# Shaping a minibinder against Rhizopus BLOC-1 subunit 7

The target is biogenesis of lysosome-related organelles complex 1 subunit 7, from Rhizopus.

Target sequence: MAESLPQSIQSLFGSVVLEIDQAITSVQVSQKELSQEMDKLTSDLEQFSDIAEPPKLQSCLDKLMESKKRLNSSNALMQQITERVERIQSELLKKYP

Starting binder: SDDDDMSDDDKVKKIAKLLKKIAKLLKKNAKLIKKEAKLVEELSDNLGDGDEVEKLSKEIVANSKKIVKVSKEIIEVIDKI

Here is the predicted structure of the unmutated complex.
């Protein structure tokens, strides 16, 4: 049994669904681009022997690897977030078409 | 004893408000990720300056911690729905 919502609430719901979809896409694209940039910089640092003092180079590589691990964790969380939000939106559309 | 009185209209408004908060946090995450990409680019441009390399790499780590924190906050908001 579907219930009719006031027009202002239906408009708000449609706007929020679109806003969320756009935000999720922006995060996913940005995460992919950042991961690619980090991988390239890490590779360049491993090959570039005449930059910064060796201890600072190793410390920089360690921090980039630490940050990449956090990005991977965020990517996994984003997959969970996307699935749960899409499920919630689908259930709301079924209940309030 | 009065928590069962919420109308369907009020329930939908509450969920919409929580979804708006999720959208706002997602936009914050996108901005933090774009900021980190700029820090990575700046680090790449300053590889010959050891002090700048150390500074920027620390900023990248700090920013990565914020990204994970915001992602966890989004999950906490979802849990309220």
């Amino acid at each position: 049994m579907a219930e009719s919502l006031p027009q202002s609430i239906q408009s708000l719901f449609g706007s929020v669904v679109l806003e969320i979809d756009q935000a999720i896409t922006s995060v996913q694209v940005s995460q992919k681009e950042l991961s690619q940039e980090m991988d390239k910089l890490t590779s360049d640092l491993e090959q570039f022997s005449d930059i910064a003092e060796p201890p600072k180079l190793q410390s920089c590589l360690d921090k980039l690897m630490e940050s990449k691990k956090r990005l991977n964790s965020s990517n996994a969380l984003m997959q969970q977030i996307t699935e749960r939000v899409e499920r919630i939106q689908s259930e709301l559309l079924k209940k309030y078409p | 004893s009065d928590d069962d009185d919420m109308s369907d209209d009020d329930k939908v408004k509450k969920i919409a408000k929580l979804l708006k908060k999720i959208a706002k946090l997602l936009k914050k995450n996108a901005k933090l990720i774009k900021k980190e990409a700029k820090l990575v680019e700046e680090l790449s441009d300053n590889l010959g300056d050891g002090d700048e390399v150390e500074k920027l790499s620390k900023e990248i780590v700090a920013n990565s911690k914020k990204i994970v924190k915001v992602s966890k906050e989004i999950i906490e908001v979802i849990d309220k729905i």

Nothing here is measured in a lab: every structure and every outcome is a computer prediction.

## Along the first helix

What happens when the starting binder, our first baseline, takes E36→Q, E41→K and E54→D? In its first helix, E36 rests on target L34 and M38, while E41 has no lasting contact. In its second, E54 grazes target K56.

Result: The variant outperforms the start in silico by a wide margin and becomes the baseline. Q36 keeps target L34 and hydrogen-bonds to S67. K41 lies against target E37, though near the positive K40, and D54 makes no lasting contact. Removing negative charge near E37 plausibly helps, but no single replacement can claim the gain.

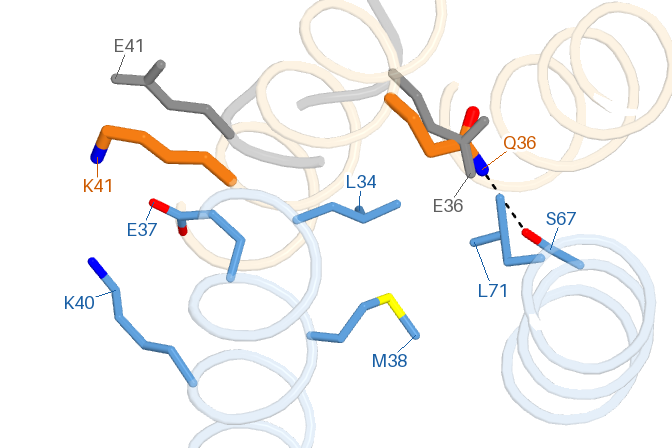
E36→Q and E41→K near target L34, E37, K40 and S67, with old side chains in gray, new ones in orange and target residues in blue. Throughout, dashed lines are the polar contacts of just the one model drawn; the text follows the consensus of the predictions, so the two can differ.

How do V12→L, A30→V and K41→E fare? Binder V12 touches target Y96, and K41 touches E37. Binder A30 sits on target S26 and V27, with a backbone hydrogen bond to S30.

Result: This variant underperforms in silico, so the baseline stays. L12 adds target L5, I9 and F13, but V30 loses the hydrogen bond and E41 loses its contact. Restoring an acid near target E37 may cost more than the extra packing returns.

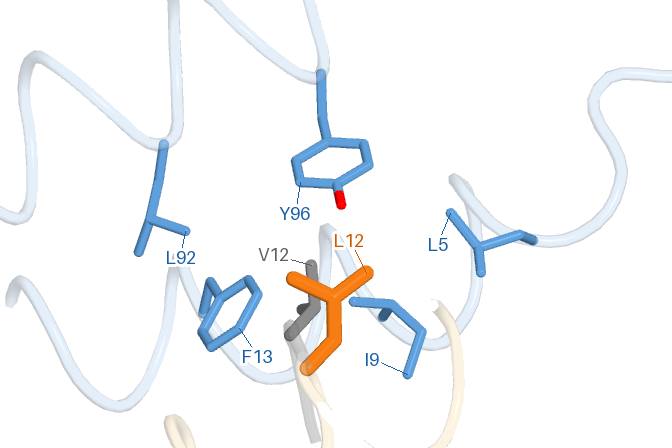
V12→L beside target L5, I9, F13 and Y96.

What about L26→H, Q36→R and A37→V? Binder L26 nestles against target A23, V27 and M78. Q36 and A37 both touch target L34, and Q36 bonds to S67.

Result: The variant underperforms badly in silico and is dropped. No reliable complex is predicted, so there are no new contacts to read. A polar histidine in a greasy site is one suspect, and the loss of Q36 is another.

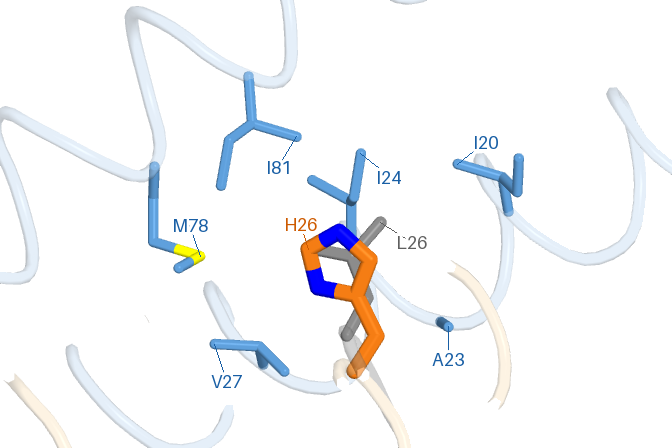
L26→H among target I20, A23, V27 and M78.

## Both helices and the connecting loop

What follows from A23→F, S57→L and K65→R? Binder A23 meets target E19 and I20. Across on the second helix, S57 meets target C60 and K63, and K65 lies against the like-charged R70.

Result: In silico, the baseline far outperforms this variant and stays. F23 adds target A23, L57 keeps the same partners, and R65 forms a salt bridge with target E66 while remaining near R70. Binder A16 and A30 lose packing, which suggests that added bulk disturbs the fit elsewhere.

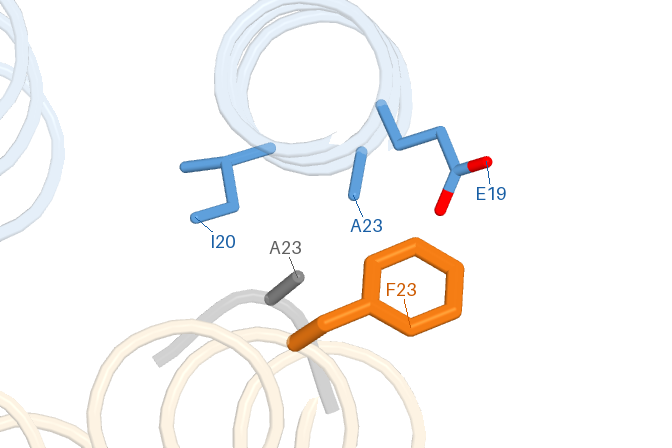
A23→F next to target E19, I20 and A23.

Do L47→Y, K58→R and K72→R make a difference? Binder L47, in the loop, leans on target D44 and L45. K58 touches target K63, and K72 only brushes L77.

Result: The variant ties with the baseline in silico and is not kept. Y47 lies on target L45 and F48, while both arginines keep their predecessors' partners, R58 bringing a like charge close to K63. Each replacement retains a hydrophobic surface or a positive charge, which may explain the tolerance.

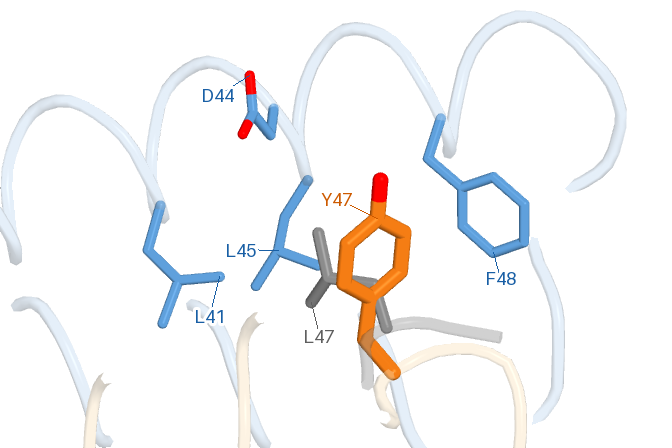
L47→Y by target D44, L45 and F48.

Where do A30→G, L43→I and L47→G lead? Binder A30 covers target S26 and V27. L43, late in the first helix, touches target L41, C60 and L64, and L47 touches D44 and L45.

Result: The variant underperforms in silico and is discarded. G30 retains only its backbone bond to target S30, I43 trades target C60 and L64 for L57, and G47 loses contact. Glycine has no side chain to bury and loosens the backbone, so both packing and rigidity may suffer.

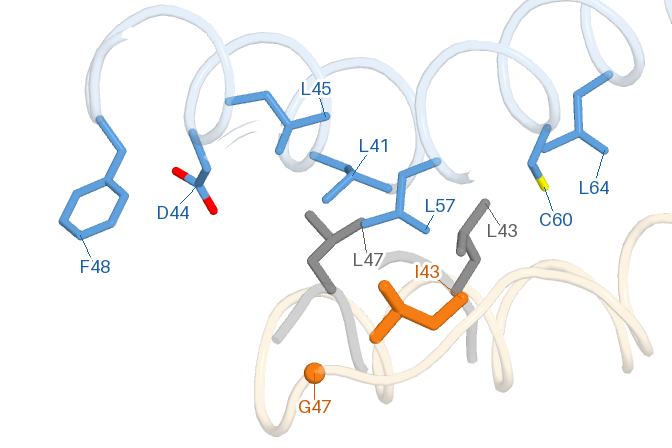
L43→I and L47→G near target L41, L45, L57, C60 and L64.

## The second helix and its neighbors

What is the effect of D9→E, S64→N and I78→V? Binder D9, early in the first helix, skims target L5, P6 and I9. On the second helix, S64 meets target S67 and R70, and I78 meets I81, R84 and V85.

Result: Here the baseline outperforms the variant in silico and remains. E9 still only skims the target. N64 hydrogen-bonds to target S67 but leaves R70, and binder Q36 loses its own bond to S67, so the two may compete. V78 exchanges target V85 for L77 and adds a backbone bond to R84.

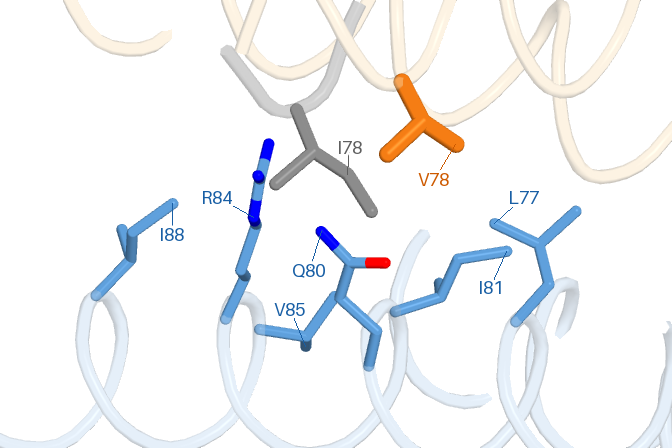
I78→V beside target L77, I81, R84 and V85.

How does the binder respond to L19→I, K41→E and I78→F? Its L19 lies on target V16 and I20, K41 on E37, and I78 on I81, R84 and V85.

Result: It underperforms severely in silico, and the baseline holds. The prediction settles on no dependable arrangement. Isoleucine branches near the backbone and phenylalanine is bulky, so either could misfit despite being hydrophobic. The acid at binder position 41 is again a suspect.

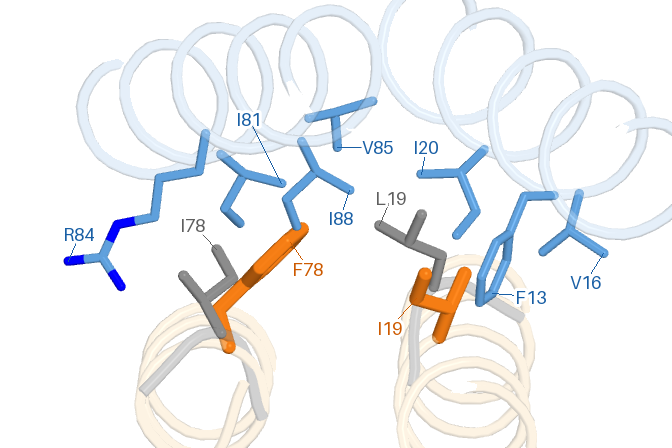
I78→F and L19→I with target V16, I20, I81, R84 and V85.

What do S57→D, K58→H and I60→R do to the second helix? Binder S57 touches target C60 and K63, K58 also touches K63, and I60 rests on L64.

Result: The variant underperforms by a large margin in silico and is set aside. D57 forms a salt bridge with target K63, while H58 loses contact. R60 touches target K63 and L64 and bonds to S67, and binder Q36 loses its S67 bond. Placing charges beside the nonpolar C60 and L64 may cost more than the new bonds repay.

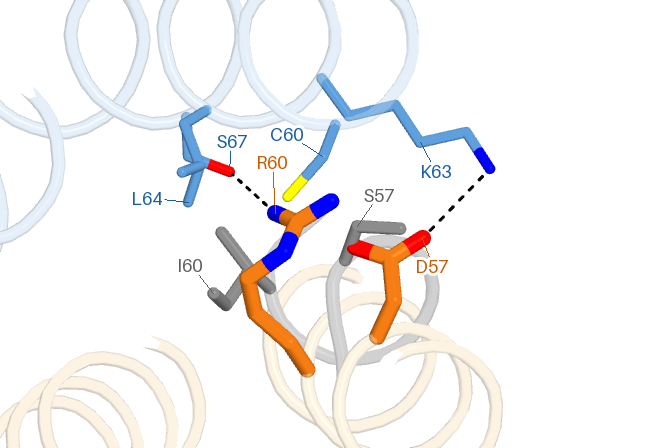
I60→R and S57→D facing target C60, K63, L64 and S67.

What comes of G50→N, I67→L and I75→R, all in the second helix? Binder G50 grazes target K56, I67 grazes L71 and S74, and I75 sits on Q80 and I81.

Result: In silico this variant underperforms heavily, leaving the baseline unchanged. N50 and L67 press more firmly on the same partners. R75 hydrogen-bonds to target Q80 but gives up I81, and binder L26 loses target M78. The lost hydrophobic packing is a plausible cause, though it is not isolated.

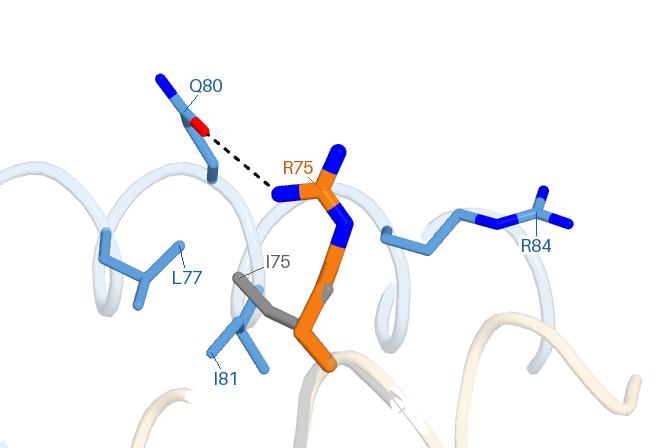
I75→R near target L77, Q80, I81 and R84.

## The middle of the interface

How do I33→N, A37→L and K58→D compare? Binder I33 touches target S30, Q31 and L34. A37 touches only target L34, and K58 lies against K63.

Result: The variant outperforms the baseline in silico and takes its place. N33 hydrogen-bonds to target S30, L37 spans E33, L34 and E37, and D58 makes a salt bridge with K63. Binder D54 now pairs with target K56, and S64 bonds to R70. Wider packing and better-matched charges probably contribute together.

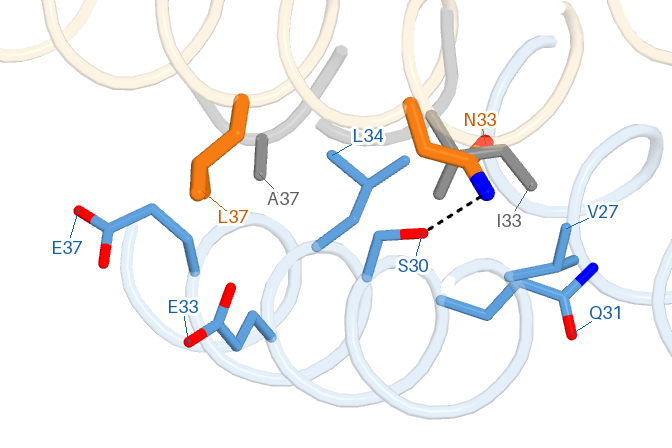
I33→N and A37→L along target S30, Q31, E33, L34 and E37.

What changes with A23→E, N29→Q and A30→S? Binder A23 sits on target E19 and I20, N29 brushes V27 and S74, and A30 covers S26 and V27.

Result: The two designs are about level in silico, and the baseline stays. Q29 settles on target V27, and S30 bonds to target S26. E23 keeps its partners but brings a like charge to target E19, which loses its salt bridge with binder K27. Gains and losses may cancel.

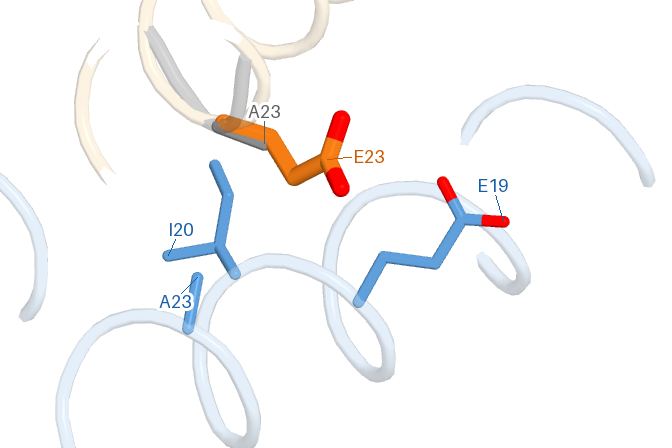
A23→E beside target E19, I20 and A23.

What if the binder takes V12→S, N33→I and D54→E? Its V12 touches target L5, I9 and Y96, N33 bonds to S30, and D54 pairs with K56.

Result: Performance in silico is essentially unchanged, and the variant is not adopted. S12 touches target I9 and F13 and bonds to Y96. I33 regains target Q31 and L34, while E54 loses the salt bridge. This suggests that neither N33 nor D54 is essential, unless the other changes compensate.

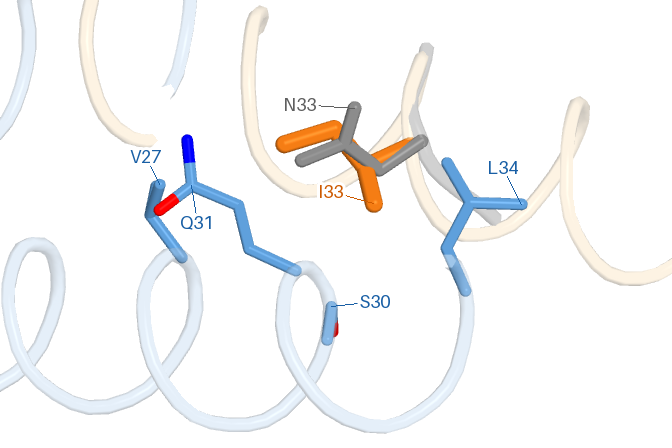
N33→I against target S30, Q31 and L34.

## Toward the helix ends

Do D9→M, S44→N and I78→R shift the balance? Binder D9 touches target P6 and I9, S44 skims L41, and I78 lies on I81, R84 and V85.

Result: The variant roughly matches the baseline in silico and is not carried forward. M9 meets target L5, S8 and I9, and N44 rests on L41 and bonds to D44. R78 loses target V85 but keeps I81 and R84 and bonds to Q80. Arginine's long carbon chain may partly stand in for isoleucine.

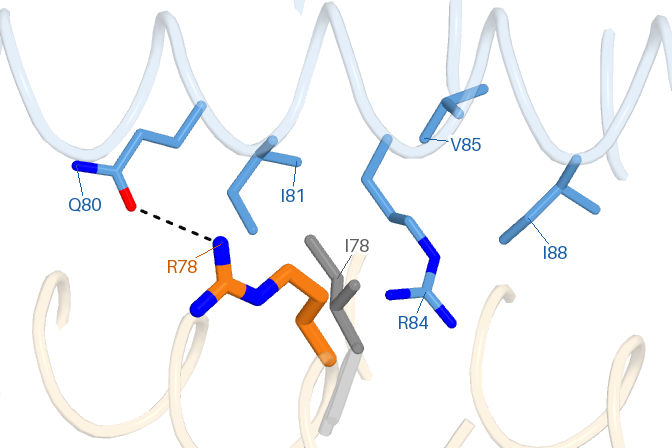
I78→R among target Q80, I81, R84 and V85.

What about D5→R, V12→M and A30→V? Binder D5 has no lasting contact, V12 touches target L5, I9 and Y96, and A30 covers S26 and V27.

Result: Neither design clearly outperforms the other in silico, so the baseline remains. R5 stays free, M12 trades target I9 for L92, and V30 keeps the same partners. These positions appear accommodating, which points toward K41→E or V12→L as the trouble in the earlier variant with V30.

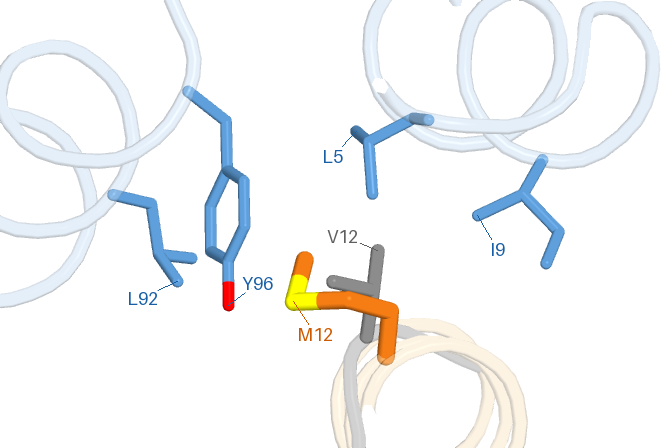
V12→M near target L5, I9, L92 and Y96.

How do I15→F, K34→S and L43→P turn out? Binder I15 rests on target L92, K34 brushes S26, and L43 touches L41, C60 and L64.

Result: The variant underperforms sharply in silico and is dropped. The binder shifts position, with F15 on target I9, L12 and F13, S34 out of contact, and P43 holding only L41. Proline probably disrupts the helix, and the larger ring at position 15 may add to the displacement.

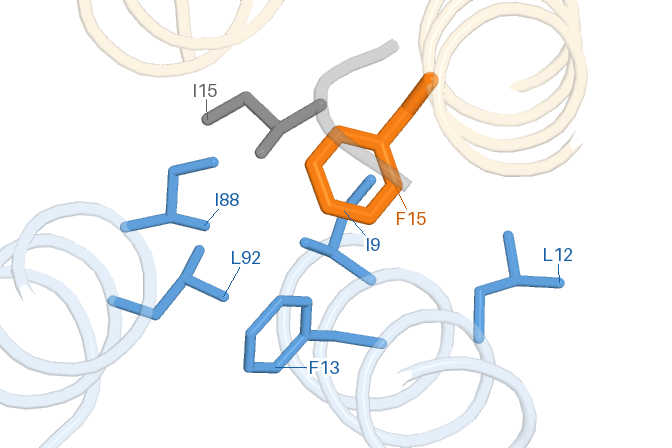
I15→F with target I9, L12, F13 and L92.

## What this target wants

The best design carries I33→N, E36→Q, A37→L, E41→K, E54→D and K58→D. It far outperforms the start in silico, with a confidently predicted interface.

Final binder: SDDDDMSDDDKVKKIAKLLKKIAKLLKKNAKLNKKQLKLVKELSDNLGDGDEVDKLSDEIVANSKKIVKVSKEIIEVIDKI

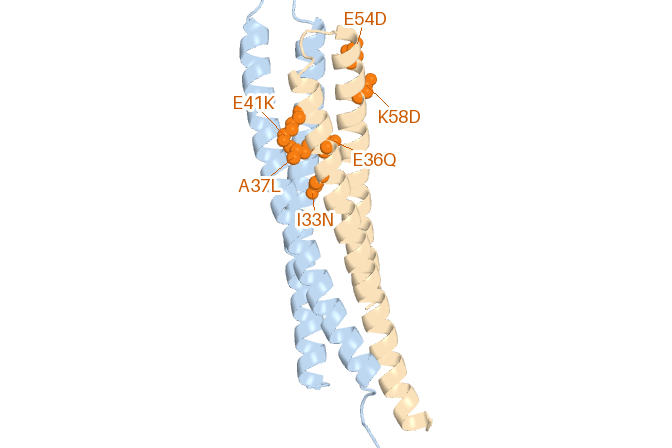
The whole final complex, with the target in pale blue, the binder in pale orange and side chains that differ from the start as orange spheres.

The predictions favor a long hydrophobic seam. Binder I15, L19, L26, L37 and L43 carry it on the first helix, L47 in the loop, and I60, I75 and I78 on the second. Medium-sized aliphatic side chains suit these sites, although tyrosine at 47 and arginine at 78 appear tolerated.

Around the seam, the predictions favor matched polar partners: binder Q36 by target L34, K41 by E37, and D58 by K63, with small serines at binder positions 57 and 64. Binder positions 12 and 33 accept polar or nonpolar residues, and position 30 takes alanine, serine or valine.

The predictions disfavor variants with an acid at binder position 41, polar or charged residues at 26, 60 or 75, phenylalanine at 15, 23 or 78, glycine at 30 and 47, or proline at 43. Every variant combines several replacements, so these preferences are inferences about groups of changes.